# A nanobody against the helical face of glutaredoxin

The surface of glutaredoxin covered by this nanobody was mostly helical, a patch of hydrophobic side chains bordered by charged and polar ones. No experiment was done: the structures and all effects on binding were computed.

Target sequence: MFRIYGKEGCGSCQKLIMVMELLGKEYDYLILGDDFTEDEFEEKFPNKTLLPQVEYDGKYIGNGNETVQYLKEHRIF

Starting nanobody: QVQLQESGGGLVQAGGSLKLSCTASGLTPSMPVEGWFRQIARKKREFVASISVRTGKTNYLDSVKGRFIISRDDAKNTLYLQMNSLKPEDTAVYYCAALNFVRRGKHLRLRLYWGQGTQVTVSS

Folding the sequences together gives this model.
Amino acid sequence: MFRIYGKEGCGSCQKLIMVMELLGKEYDYLILGDDFTEDEFEEKFPNKTLLPQVEYDGKYIGNGNETVQYLKEHRIF
Amino acid sequence: QVQLQESGGGLVQAGGSLKLSCTASGLTPSMPVEGWFRQIARKKREFVASISVRTGKTNYLDSVKGRFIISRDDAKNTLYLQMNSLKPEDTAVYYCAALNFVRRGKHLRLRLYWGQGTQVTVSS
């Protein structure tokens, strides 16, 4: 289960969601302000400034680009 | 350069059918997935269907399962979406999409490519 931390108007976030959908992967999409706060984000992802940030089964896997690379390396398609 | 071109859209009565086509150029033989998204006016683009080029495995948006059929003709490098039992809610611009490997230096990267879209309008 992928968990994607993003925000409204985030192009990279939307791109990642479309990739997950094309690959048939289940995900939760969490929106800044609706589902988490800036303080919660900083606590969970110290020193991370980019969106999206992504977890897989509770383990941090990276930002949007790093997640796409993760999908390739683990042959998830 | 990768180019995707949709065709087959148009105006159709509710309950009718349309078949969309997407032709591709510039894709590598190892492309992983092709699919369809749609954009309903003033809404975010939503996933409709996908097919793995390698395995033929398909995935569908729940609301179109049983009505839409994605398929591919490998010889023509053409992706299809057969849309049956169309409803006014299916009115949208339909976009062909592909996840494909692109060489970036010594590494292959996944990239998402889009067509320009084809309008489907379902009248009640």
């Amino acid at each position: 289960m992928f968990r994607i931390y993003g925000k409204e108007g985030c192009g990279s976030c939307q791109k990642l969601i479309m990739v997950m959908e094309l690959l048939g992967k289940e995900y939760d999409y969490l929106i800044l302000g609706d589902d988490f706060t800036e303080d919660e984000f900083e606590e969970k992802f110290p020193n991370k400034t980019l969106l999206p940030q992504v977890e897989y089964d509770g383990k941090y896997i990276g930002n949007g680009n790093e997640t796409v690379q993760y999908l390739k390396e683990h042959r998830i398609f | 350069q990768v180019q995707l071109q949709e065709s087959g859209g148009g105006l159709v009565q509710a309950g009718g059918s349309l078949k969309l086509s997407c032709t591709a150029s510039g894709l590598t033989p190892s492309m992983p997935v092709e699919g369809w998204f749609r954009q309903i006016a003033r809404k975010k683009r939503e996933f409709v269907a996908s097919i793995s080029v390698r395995t033929g495995k398909t995935n569908y948006l729940d609301s179109v399962k049983g009505r839409f059929i994605i398929s591919r003709d490998d010889a023509k490098n053409t992706l299809y979406l057969q849309m049956n039992s169309l409803k006014p809610e299916d009115t949208a611009v339909y976009y062909c999409a592909a996840l494909n490997f692109v060489r970036r230096g010594k590494h292959l990267r996944l990239r998402l490519y889009w067509g320009q879209g084809t309008q489907v309008t379902v009248s009640s």

Residues are numbered sequentially along each chain, without an antibody numbering scheme. The target offered M18, V19, L22 and L23 from one helix, V68 and K72 from another, and F77 from a loop. The starting binder met them with all three CDRs and with framework residues, including F37, F47 and W114. Each step mutated the current lead, initially this starting design.

## CDR2 and CDR3 along the target's L22 helix

The first step was S50R in CDR2, where the serine lay against target L22 and hydrogen-bonded to its backbone. The variant was predicted to bind about as strongly, and the lead was unchanged. Arginine kept both interactions and reached target G24, while binder P32 lost touch with target F77. The site evidently could accommodate a long side chain, with no net benefit.

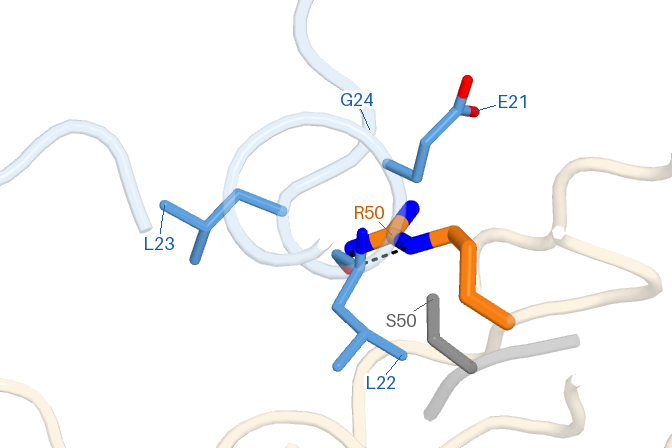
S50R beside target E21, L22, L23 and G24, with the old side chain in gray, the new one in orange and target residues in blue. Only one of the repeated predictions is pictured each time, with dashes for its possible hydrogen bonds; a bond that most other predictions lack is treated as absent in the text.

Next came L112I, at a CDR3 leucine that rested on target M18. On this prediction, it would make binding stronger, and it became the current lead. Isoleucine touched target V19 and L22 as well as M18, suggesting that its earlier branch point suited the helix surface. Binder N59 now met target G24, and binder L110 gained contact with target V19 and a backbone hydrogen bond to K15, although the P32 contact with F77 disappeared.

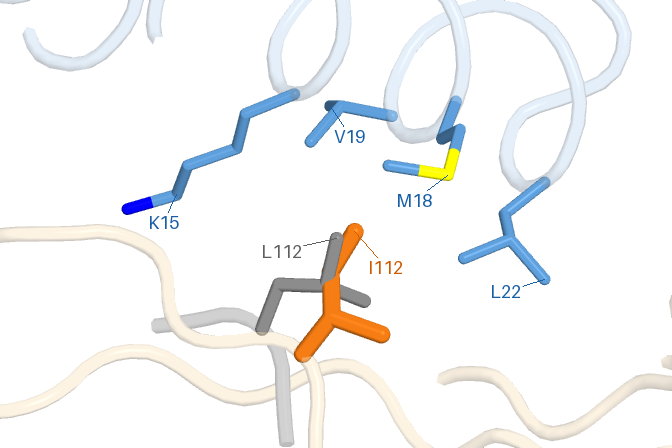
L112I with target K15, M18, V19 and L22.

## CDR3 between the helices

L110Q and I112F were tried together. Besides its backbone bond, L110 had touched target V19 and V68, while I112 covered M18, V19 and L22. The modelled binder held the target less firmly. Q110 kept only V19, F112 added K15, and binder L99 lost target L23. Either a polar amide on a hydrophobic patch or a bulky ring beside it could have been responsible.

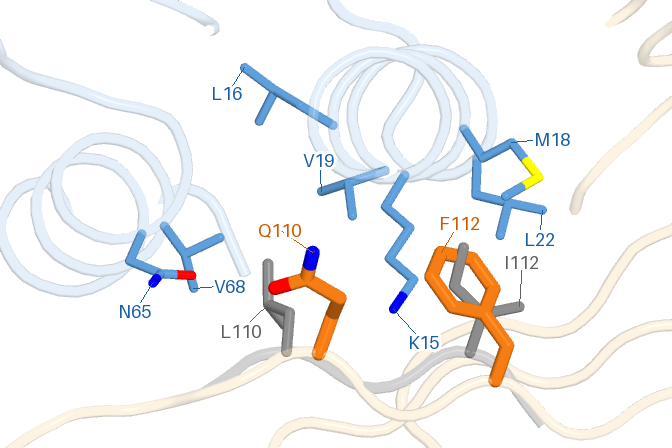
L110Q and I112F among target K15, L16, M18, V19, L22, N65 and V68.

The following step paired L108Y with I112V. L108 had leaned on target K72, its backbone hydrogen-bonded to Q69, and I112 again supplied the M18, V19 and L22 contacts. The predicted effect on binding was a reduction. Tyrosine preserved the interactions at 108, but valine touched only target K15. Binder P32 regained target F77, and binder L110 met K15. The shorter side chain at 112 was a plausible cause, though it was not tested alone.

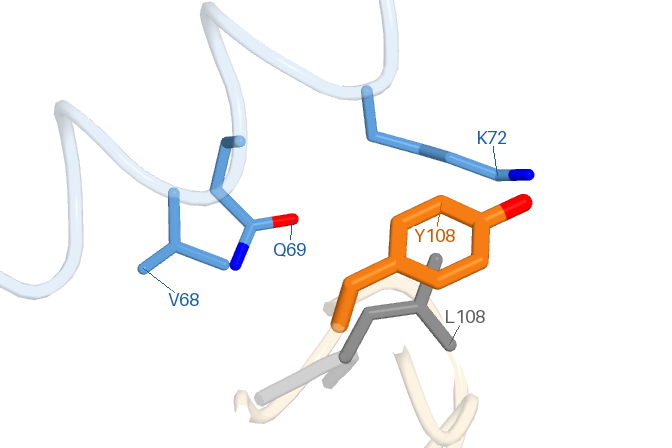
The L108Y half of the pair, near target V68, Q69 and K72.

L110R replaced the leucine bridging target V19 and V68. This variant was expected to bind much less strongly. It could not be placed reliably on the target, so its contacts were unknown, but putting a charge among hydrophobic side chains was probably costly.

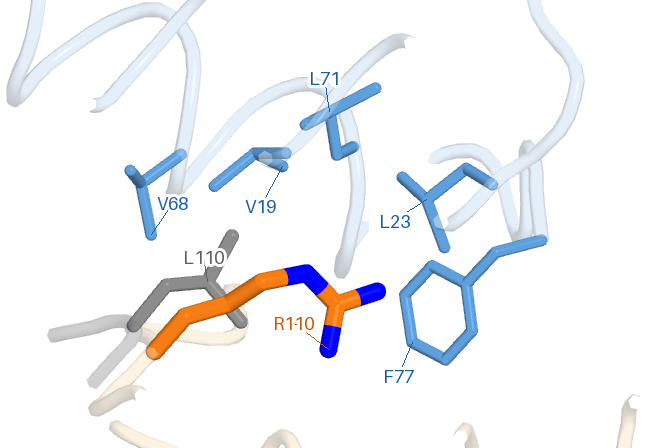
L110R laid onto the earlier design's pose, with target V19, L23, V68, L71 and F77.

L108F and I112Y changed the leucine beside target Q69 and K72 and the isoleucine over M18, V19 and L22. On this prediction, the pair would make binding far weaker. F108 behaved like the leucine. Y112 touched target K15 and V19 and hydrogen-bonded to the K15 backbone, but left M18 and L22, and binder L110 lost its own bond to K15. The new hydrogen bond apparently did not compensate, although either ring might have contributed to the decline.

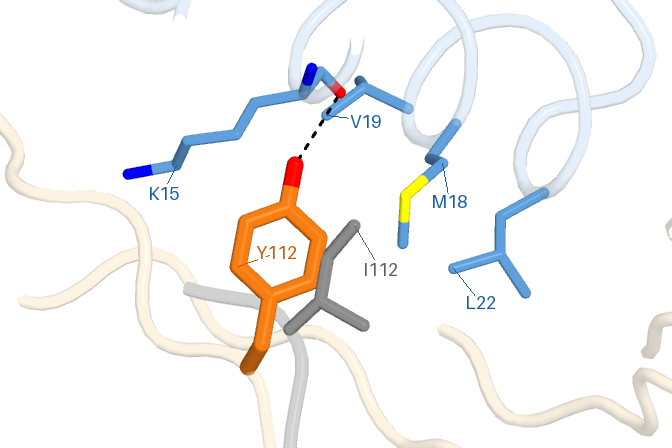
The I112Y half of the pair, with target K15, M18, V19 and L22.

## CDR2 at the end of the L22 helix

N59E altered the asparagine lying against target G24. In the model, the binder held the target far less firmly. No dependable arrangement of the complex emerged. A negative charge might have been unwelcome near the backbone carbonyls that end the helix, but that remained conjecture.

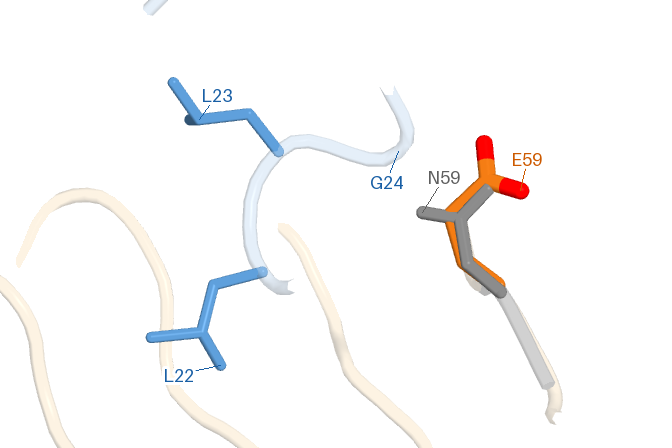
N59E near target L22, L23 and G24.

S50Q returned to the serine bonded to the backbone of target L22. Judged against the current lead, the computed effect on binding was a large reduction. The binder's position was again uncertain. Size alone was a poor explanation, since the longer arginine had been tolerated in the starting design.

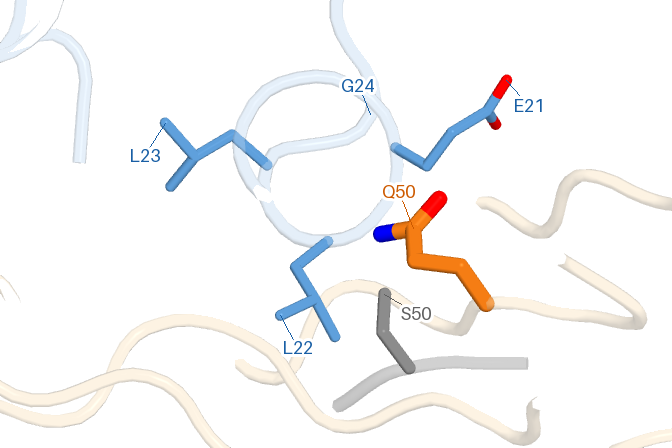
S50Q beside target E21, L22, L23 and G24.

## CDR1 and CDR3 across the hydrophobic patch

F101V was combined with L108H. The phenylalanine had spanned target V68, K72 and F77, and the leucine had engaged Q69 and K72. The variant was predicted to bind less strongly. Histidine retained the interactions at 108, whereas valine reached only F77. Removing the broad ring may have uncovered the target's second helix, though a cost from histidine could not be excluded.

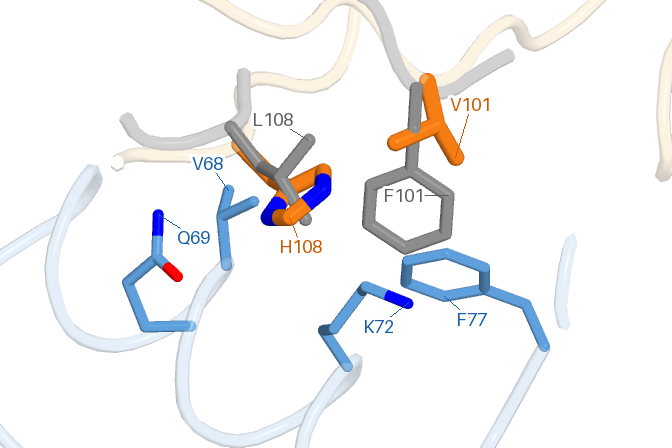
F101V and L108H with target V68, Q69, K72 and F77.

V33L and R109T changed a CDR1 valine resting on target L22 and a CDR3 arginine that only grazed N65 and V68. Together they were predicted to make binding much weaker. The complex was too uncertain to interpret, and this step could not separate the two mutations.

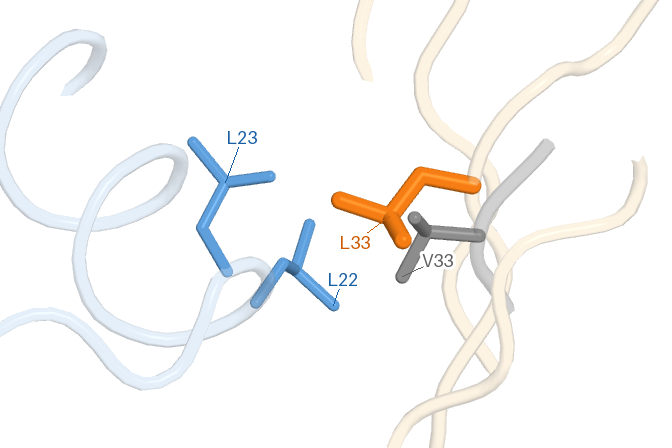
The V33L half of the pair, next to target L22 and L23.

R109Y and L110M changed that same peripheral arginine and the leucine over target V19 and V68. The modelled binder held the target more firmly, and both mutations entered the current lead. Y109 still only brushed the surface. M110 kept the backbone bond to target K15 and the leucine's contacts while extending to L71 and F77, and binder P32 regained F77. Flexible methionine may have filled the space better, but losing the arginine's charge near the target's lysines might also have helped.

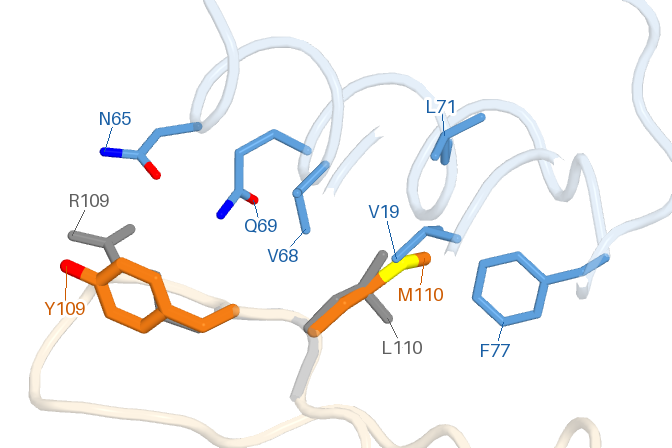
R109Y and L110M with target V19, N65, V68, Q69, L71 and F77.

M110V then shortened the side chain spanning target V19, V68, L71 and F77. Its predicted effect on binding was roughly neutral, so methionine stayed. Valine kept the backbone bond and touched target K15, V19 and V68, without reaching L71 or F77. Binder L108 lost its bond to Q69, and binder I112 lost V19 and L22. The contacts did not explain why these losses cost so little, and the result cautioned against crediting methionine's reach for the previous gain.

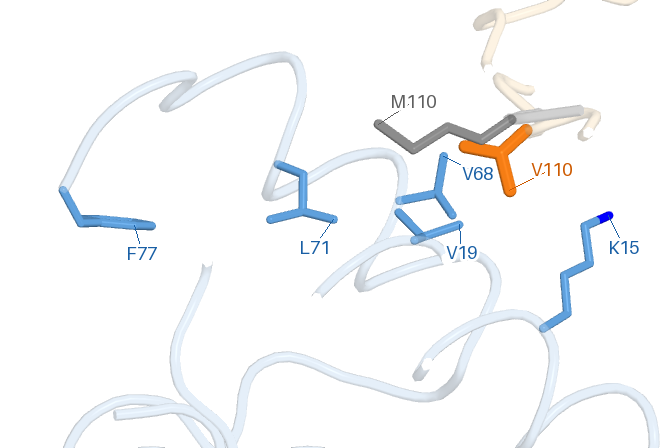
M110V with target K15, V19, V68, L71 and F77.

L108K replaced the leucine that lay along target K72 and bonded through its backbone to Q69. This variant was computed to bind far less strongly. The new lysine still touched K72, bringing like charges together, and the Q69 bond was gone. Repulsion was the likely cause.

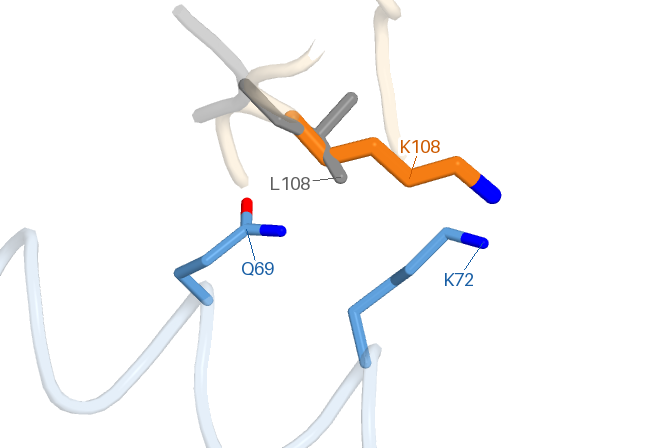
L108K beside target Q69 and K72.

V33L was next tried alone, at the valine touching target L22. On this prediction, it would make binding far weaker. Leucine added target L23, but binder L99 lost that same residue, and the backbone bonds from binder L108 to Q69 and M110 to K15 disappeared. The larger side chain seemed to crowd CDR3 out of position, which could also account for the earlier result with R109T.

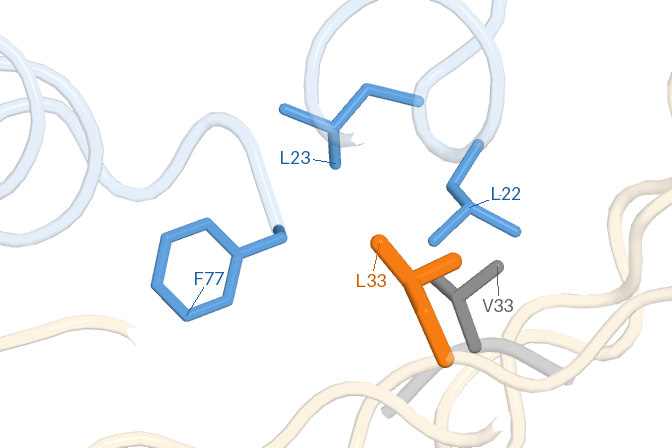
V33L with target L22, L23 and F77.

## The rim of the interface

L108P revisited the leucine at target Q69 and K72. The binder was predicted to hold the target less firmly. Proline touched both residues, but the hydrogen bond to Q69 was lost. Proline has no backbone NH and restricts loop shape, and either property could have mattered.

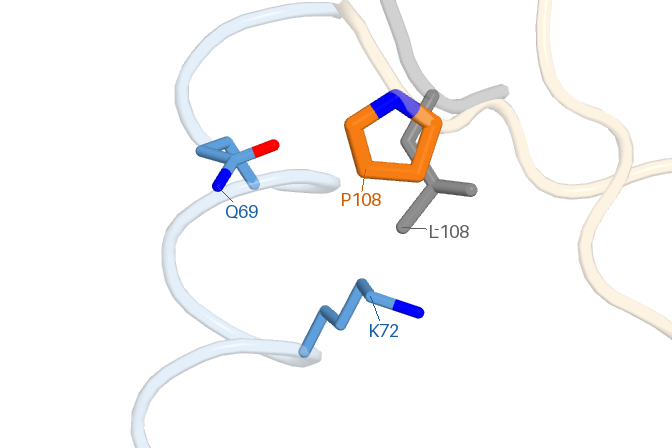
L108P beside target Q69 and K72.

H107L changed a CDR3 histidine that only skimmed target Q69. The computed effect on binding was about neutral, and the mutation was not kept. Leucine made no lasting contact, suggesting that this position contributed little.

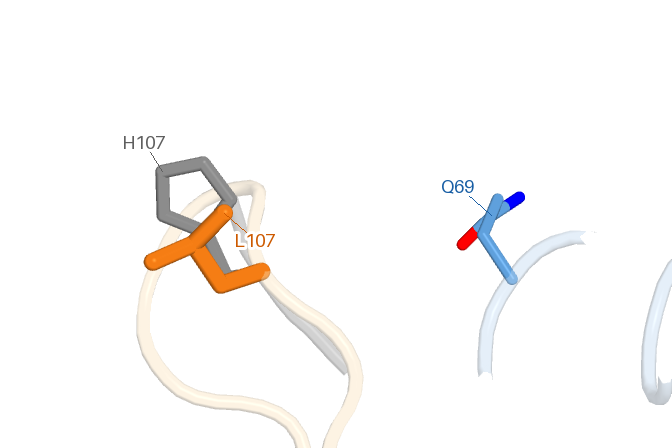
H107L near target Q69.

R111Y replaced a CDR3 arginine in marginal contact with target K15. The variant was expected to bind about as strongly, leaving the lead unchanged. Tyrosine did not settle against the target, so its ring presumably had nothing to cover.

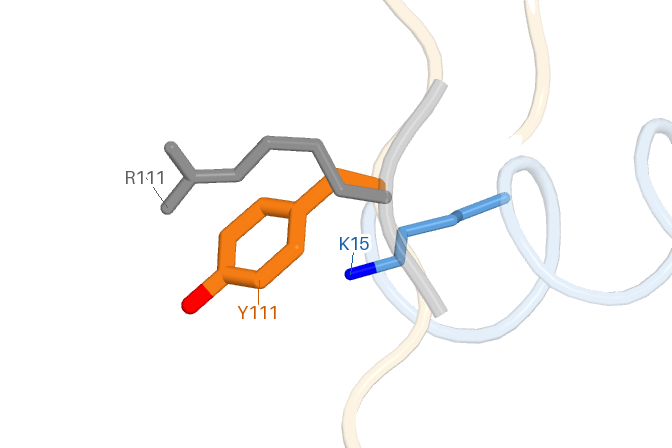
R111Y near target K15.

S52F changed a CDR2 serine that had no consistent contact with the target. On this prediction, it would make binding stronger, and it was carried forward. Phenylalanine lay against target L23 and F77, probably burying hydrophobic surface that the serine had been too short to reach.

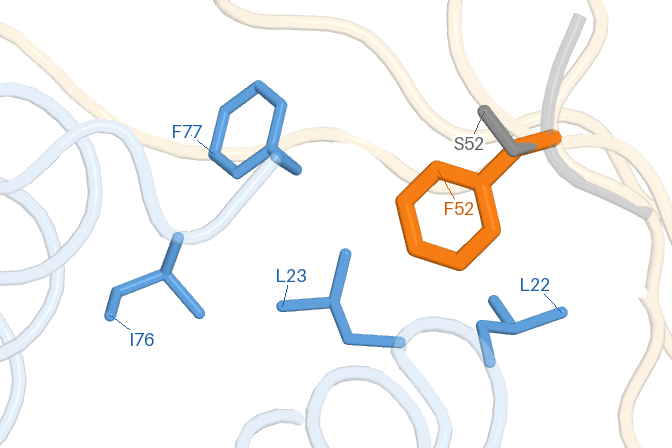
S52F with target L22, L23, I76 and F77.

## What the target wanted from a binder

The best design carried S52F, R109Y, L110M and L112I. It was predicted to bind far better than the start, with moderate confidence in the modelled interface.

Final nanobody: QVQLQESGGGLVQAGGSLKLSCTASGLTPSMPVEGWFRQIARKKREFVASIFVRTGKTNYLDSVKGRFIISRDDAKNTLYLQMNSLKPEDTAVYYCAALNFVRRGKHLYMRIYWGQGTQVTVSS

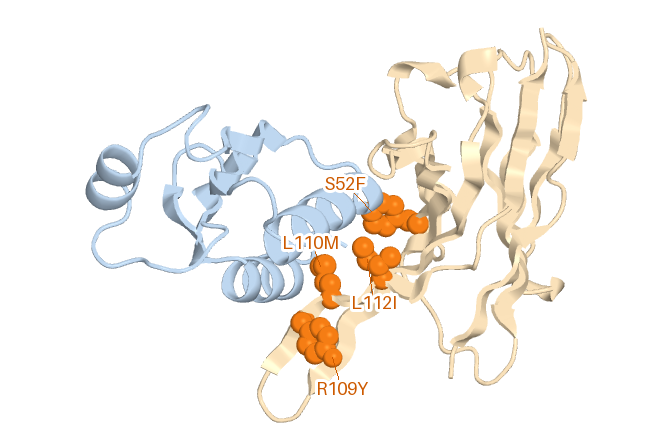
The final complex, with the target in pale blue, the binder in pale orange and side chains that differ from the start as orange spheres.

The predictions favored well-fitted hydrophobic cover over target M18, V19, L22, L23, V68 and F77. On the binder, that meant isoleucine at 112, phenylalanine at 52, a compact valine at 33 and a nonpolar residue at 110, where methionine and valine performed alike. Phenylalanine at 101 also looked worth keeping, though it was changed only in a pair. Binder F37, F47, L99 and W114 completed the cover, and K44 formed a salt bridge with target E8, but none of these was varied.

Around that core, the predictions favored keeping binder S50, N59 and L108, along with the hydrogen bonds from S50 to the target L22 backbone and from the backbone at 110 to target K15. They argued against arginine at 110, lysine or proline at 108, leucine at 33, glutamate at 59 and glutamine at 50. Aromatic residues or valine at 112 were also suspect, on paired evidence only. Binder positions 107 and 111 tolerated the mutations tried, with no predicted gain.